Target, a MarR family transcriptional regulator from Actinomycetes: MTNVCQADVDSLQRLTRDLLAVAMTTVQQSTDVSMQQMRLLFAVHDAGSSSCGVLAQQLGVAASSVTRLADRLVASGLLDRTHSADNRSVVLLSLSGAGRAVIDAVVERRAAVFRNALRRMDSRTRRNLVDGLAELHIALGDDVRQTVG

Starting binder, a 67-residue minibinder: SSSSYSSWNSLLFNSLYDLARKTARVLDGPSRRILDNFFYDGDPDVSVDDILDIFDAYWDELRRRRR

Modelled complex:
Amino acid sequence: MTNVCQADVDSLQRLTRDLLAVAMTTVQQSTDVSMQQMRLLFAVHDAGSSSCGVLAQQLGVAASSVTRLADRLVASGLLDRTHSADNRSVVLLSLSGAGRAVIDAVVERRAAVFRNALRRMDSRTRRNLVDGLAELHIALGDDVRQTVG
Amino acid sequence: SSSSYSSWNSLLFNSLYDLARKTARVLDGPSRRILDNFFYDGDPDVSVDDILDIFDAYWDELRRRRR
């Protein structure tokens, strides 16, 4: 039984920082789309199609902000605008083929970063890491359930 | 297995945006401008390391205020 020290906690904080870095770097390397535009692209992807008003509510921003982001993405060919079949005054945003390709590129590049990093690890160390992550996942779940209360 | 699984990517980018917004309210001036240039404008001159250093400063400031 080993006591938990500050260095152990610092290692998890460093991992968190590394994971945030990977998320941001993979967007920057895959596309010229900004992080805010990526947020909108993924929101549209999850919805299939959606109005600016609904997206604004989901993203927690003003509808005018979504309109400005969408205007840029439509101009870049990453989003399409259509009218709702149910209500012609409602404009719907959906992904174009190019928009789906940007999303796919970001997702695949991030997976490749993780795959390449794991591949460079010694097999025994990689297995121990995966086992340790499974235990940590359970431990964080227990702590979160107790703390969130 | 098609539960109401929210896209991991949507959650990730929403969380990054929320962190950037909260950081900007605490660390004003130049740090706020750097965050806006990176997150909203996609400025290629702002590196990911610059953003991470700003987040580190935000976490340090929060720790200081709570103690």

The site is mostly helical. Target L20, A21, A23, M24, V27, M35, M38 and F42 form a nonpolar surface, bordered by R17, Q28, D32, S34, Q36, R39, D46, R72 and R110. The binder meets it with three helices. Every structure and outcome here is an in silico prediction from a model, not a measurement. Edits name binder residues, and each design is compared with the working design, the best so far.

What does F13L/L52H do to the starting binder?

Prediction: The pair is predicted to impair binding. Binder F13 lies against target V27, M35, M38, R39 and F42; the smaller leucine loses M35 but picks up A23. In helix 3, H52 hydrogen-bonds to the backbone of target R17 but gives up leucine's contacts with A21 and M24. Reduced nonpolar packing at either position could be responsible.

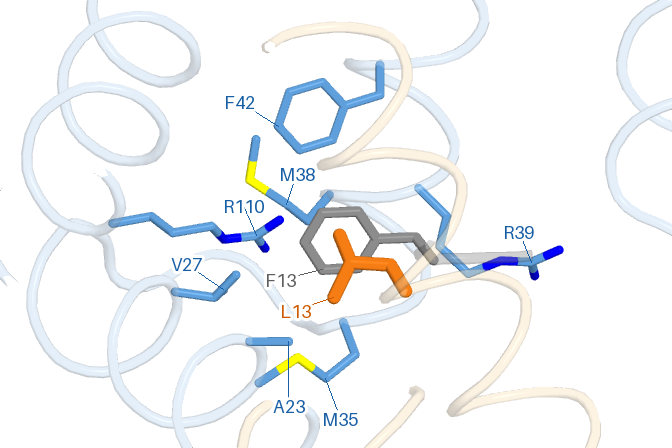
F13L among target A23, V27, M35, M38, R39 and F42, with the old side chain gray, the new one orange and target residues blue. In every panel, a dashed line is a polar contact in that particular model; some don't hold up in repeat predictions, and the text doesn't count them.

How does F38V, in helix 2, fare?

Prediction: This design is expected to be a weaker binder. The phenylalanine rests on target M24 and M35, whereas valine only grazes S34 and M35. Binder F39 and Y40 also lose backbone hydrogen bonds to target M35 and S34, suggesting that the large ring helps seat this stretch.

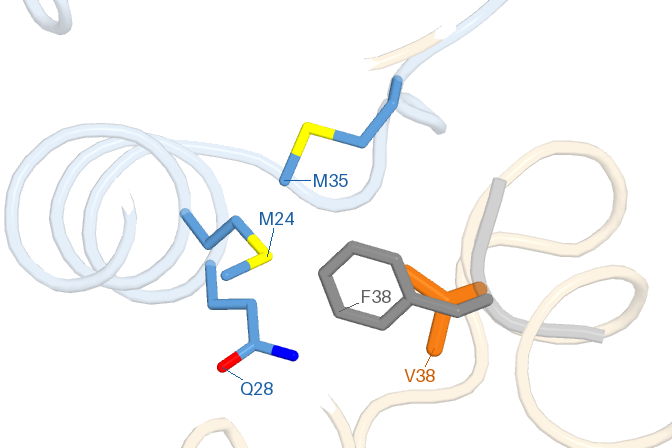
F38V beside target M24, Q28 and M35.

What follows from F39N/L52M?

Prediction: Binding is predicted to be far worse, and the model cannot place the binder reliably. F39 ordinarily packs against target M35, and L52 against target R17, A21 and M24. Replacing the ring with a small polar group seems the harsher change, but the two are not tested apart.

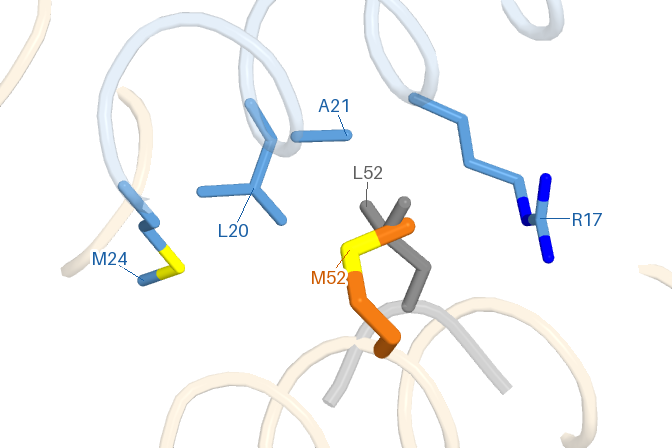
L52M near target R17, L20, A21 and M24.

What about S10K/L12F/F13L, all in helix 1?

Prediction: Expected affinity is about the same, so the starting binder stays. K10 replaces serine's hydrogen bonds to target F42 and D46 with packing on both and a salt bridge to D46. F12 leaves target A23 for L19 and R110, and L13 again misses M35. Gains and losses may cancel.

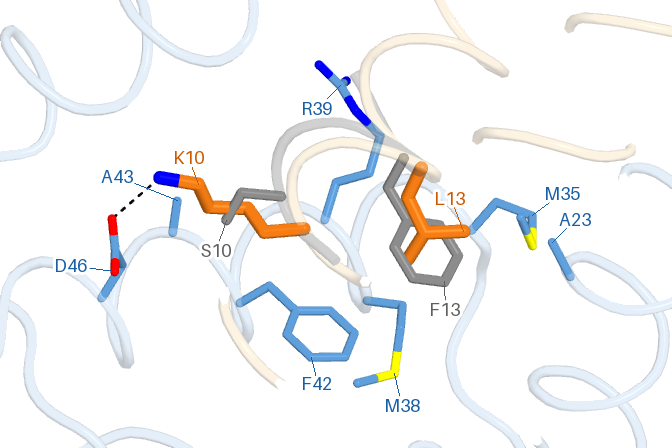
F13L and S10K with target M35, M38, R39, F42 and D46.

Does L16V change the picture?

Prediction: It is computed to be strongly unfavorable, leaving no dependable binding pose. Binder L16 reaches from helix 1 to target L20 and M24. Valine is also nonpolar, but it is shorter and less suited to a helix, so reach or helix stability probably matters here.

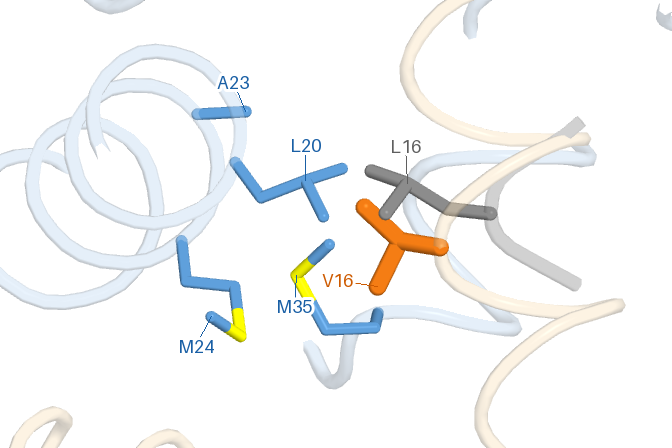
L16V facing target L20, A23, M24 and M35.

How does D43T/V48M compare?

Prediction: These edits are expected to reduce affinity. Loop position 43 hardly meets the target either way. Binder V48 fits against target A21, M24 and T25, while methionine keeps only the first two. Backbone hydrogen bonds from binder Y40 to target S34 and from V46 to Q28 also disappear, so the longer side chain may disturb the local fit.

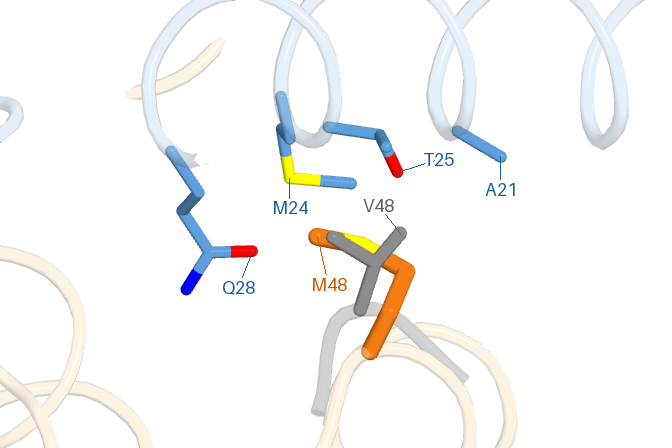
V48M against target A21, M24, T25 and Q28.

What happens with F38Y/F39S/D56G?

Prediction: The design is predicted to bind much worse, with no trustworthy pose. It adds a hydroxyl to the ring beside target M24 and M35, removes the neighboring ring from M35, and deletes the salt bridge to target R17. Glycine may also loosen helix 3. Any of these could contribute.

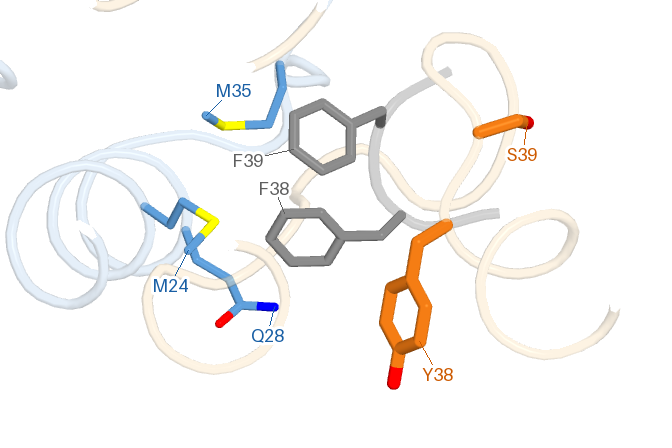
F38Y and F39S near target M24, Q28 and M35, with the variant laid onto the earlier design's pose.

What is the effect of V46I, in the loop before helix 3?

Prediction: The edit is predicted to improve binding and enters the working design. Either residue hydrogen-bonds to target Q28 through its backbone. Binder F39 gains a backbone bond to target S34, but that also appeared in both F13L designs, so the contacts do not settle the cause. The extra carbon may help the loop pack within the binder.

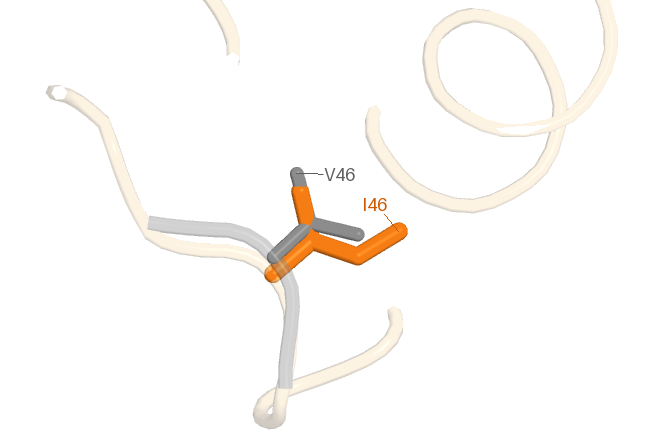
V46I, with no target residue close enough to be drawn.

How does F39L fare on this background?

Prediction: A much weaker binder is expected. F39 packs against target M35, and its backbone hydrogen-bonds to S34, M35 and Q36. Leucine merely brushes Q36, and binder Y40 loses its hold on S34 and Q36. Although any residue has a backbone, the ring seems needed to position this one.

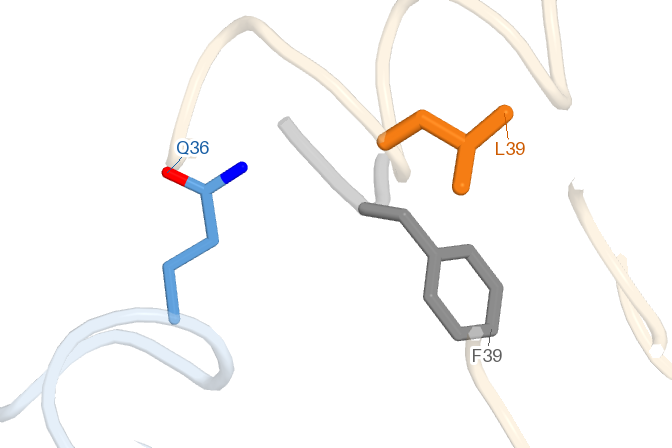
F39L near target Q36, with the old binder laid onto the new pose.

What does T23A/P44R bring?

Prediction: Together they are expected to enhance affinity, and both are carried forward. Binder position 23 has no lasting target contact before or after. In the loop, proline only skims target Q28, whereas arginine hydrogen-bonds to its backbone and forms a salt bridge with D32. Binder F38 also gains packing on Q28. Arginine's reach and charge offer the likelier explanation, though alanine may stabilize helix 1.

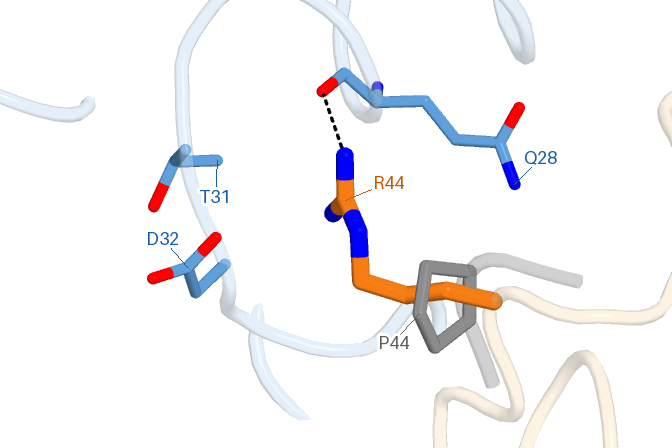
P44R with target Q28, T31 and D32.

What comes of Y17M/V48T/I51F?

Prediction: The combination is computed to be highly unfavorable. Binder M17 keeps target Q36 and R39 but loses V61. T48 trades packing on target T25 for a hydrogen bond to Q28, and the bulkier F51 touches L20 as well as M24. The pose shifts: binder L16 and F38 both leave target M24, and binder R21 approaches the like-charged target R39. Crowding around M24 is a plausible cause.

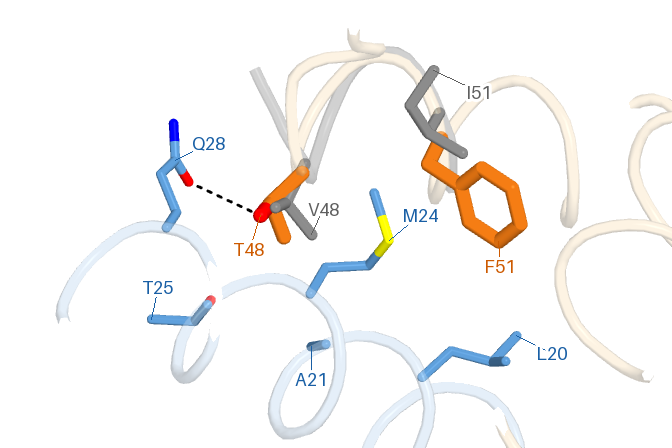
V48T and I51F beside target L20, A21, M24, T25 and Q28.

How does N9D/Y17F/D41G compare?

Prediction: Little change in binding is predicted, and the working design stands. Binder D9 stays on target F42 and turns a hydrogen bond with R110 into a salt bridge. F17 exchanges target V61 for M35, while G41 drops faint contacts with S34 and R72. Binder F39 and Y40 lose backbone bonds to target S34 and M35, perhaps offsetting the new charge pair.

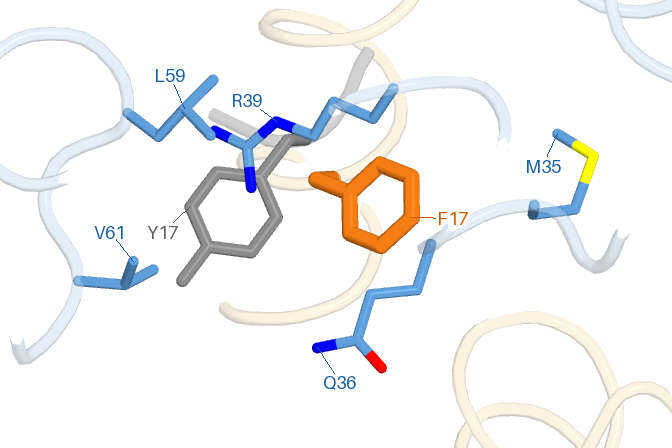
Y17F among target M35, Q36, R39, L59 and V61.

What does F39I do?

Prediction: It is predicted to impair binding severely. Isoleucine retains a backbone bond to target Q36, but the packing on M35 and the bonds to S34 and M35 are gone. Binder G42 gains a bond to target S34 as Y40 loses one. As with leucine, nonpolar character alone appears unable to replace the flat ring.

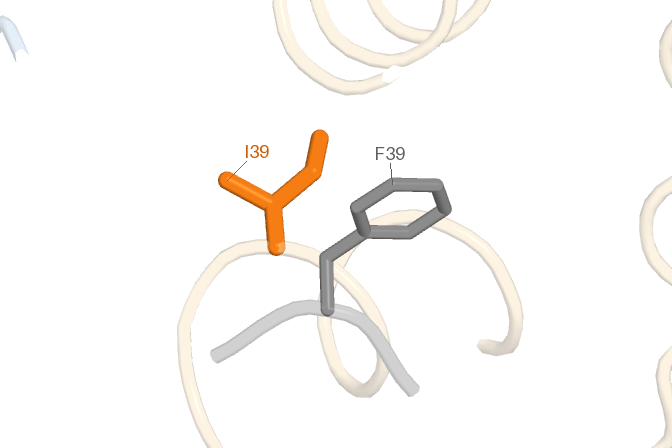
F39I, with the old binder laid onto the new pose and no target residue close enough to be drawn.

And F38A?

Prediction: Affinity is expected to fall sharply, and no pose is modelled with confidence. Binder F38 now covers target M24, Q28 and M35, which a methyl group can hardly span. Together with the valine result, this suggests that the position needs bulk.

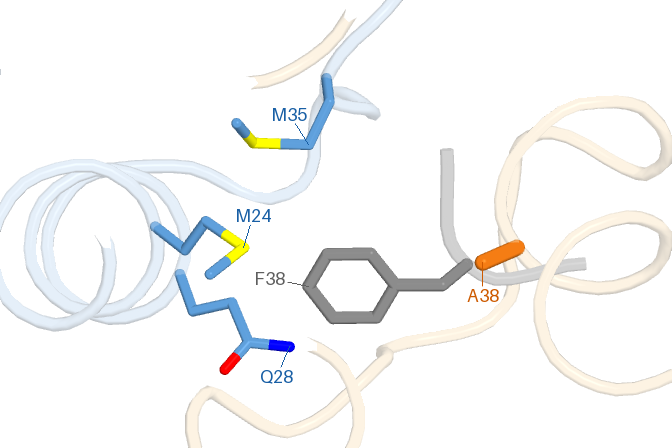
F38A near target M24, Q28 and M35, with the variant laid onto the earlier design's pose.

What is the result of Y17N/D41E/A57R?

Prediction: This design is predicted to bind better and becomes the working design. Binder N17 gives up target V61 but hydrogen-bonds to Q36 and still packs on R39, which binder F13 no longer touches. E41, one carbon longer than aspartate, turns a glancing contact with target R72 into a salt bridge. Position 57 stays clear of the target. The new polar pairings plausibly help, although no edit is isolated.

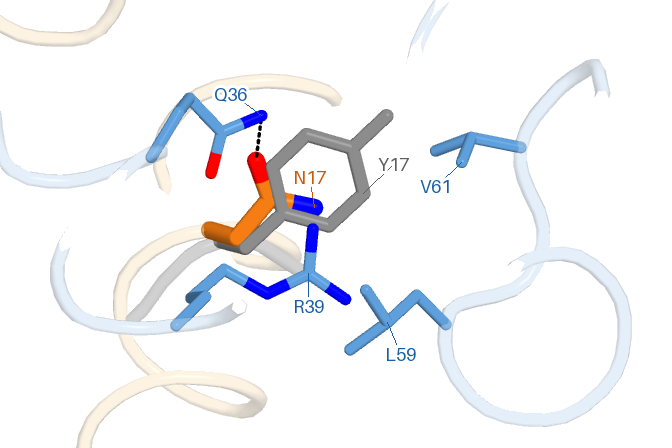
Y17N with target Q36, R39, L59 and V61.

How does L12M/N17T/Y40H fare?

Prediction: Much worse binding is predicted. Binder M12 keeps target A23 and adds R110. T17 hydrogen-bonds to target R39 instead of Q36, and H40 lacks tyrosine's hydrogen bond to Q36. Binder R21 also nears target R39, and Y5 leaves V107. Losing both bonds to Q36, along with charge repulsion, may account for the drop.

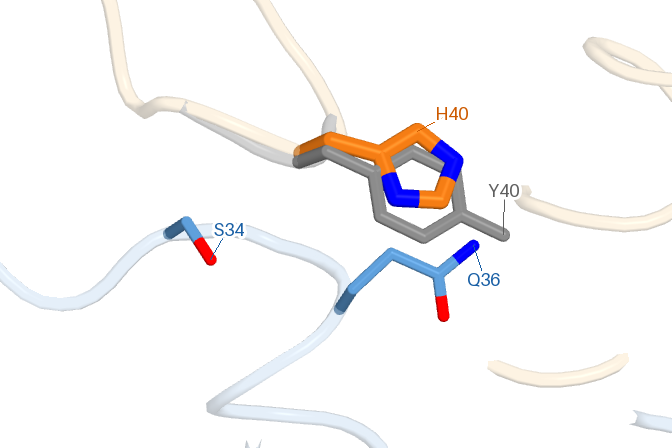
Y40H beside target S34 and Q36.

What does S6Q do, near the start of helix 1?

Prediction: Binding is computed to be essentially unchanged, and the edit is not kept. Both binder residues hydrogen-bond to target H45. Glutamine also packs against it, which apparently adds little at this edge of the site.

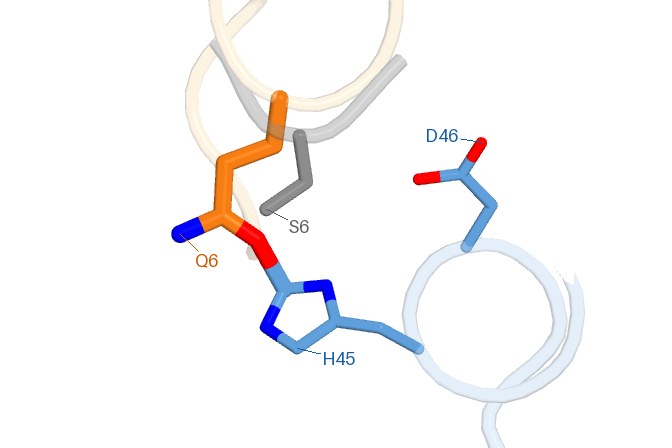
S6Q next to target H45 and D46.

The best design carries Y17N/T23A/D41E/P44R/V46I/A57R and is predicted to bind far better than the start, with a confidently modelled interface.

Its sequence: SSSSYSSWNSLLFNSLNDLARKAARVLDGPSRRILDNFFYEGDRDISVDDILDIFDRYWDELRRRRR

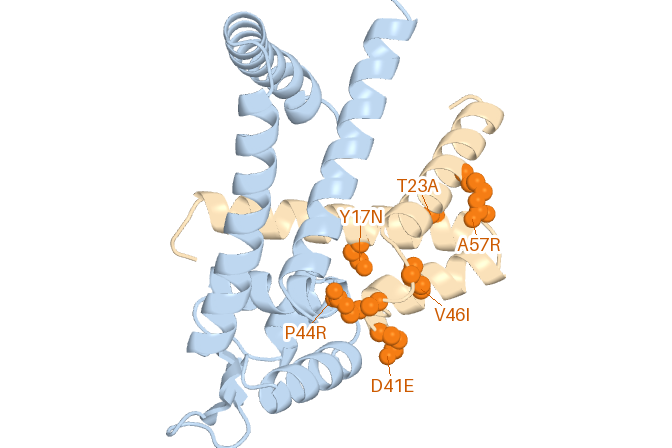
The final complex, with the target pale blue, the binder pale orange and side chains that differ from the start as orange spheres.

For this target, the predictions favor a closely fitted nonpolar center around its M24 and M35. The clearest needs are binder L16 and the phenylalanines at 38 and 39, with the backbone of 39 and 40 lying along target S34 to Q36. Binder F13, V48, I51 and L52 complete that surface, though they were changed only in combination. Isoleucine is preferred to valine at 46.

Around the center, the predictions favor polar side chains that reach a partner: binder R44 for target D32, E41 for R72, and N17 and Y40 for Q36, with D56 retained for R17. This evidence also comes from grouped edits. They disfavor smaller side chains at 16, 38 and 39 and, more tentatively, added bulk at 48 or 51 and poses that bring binder R21 near target R39.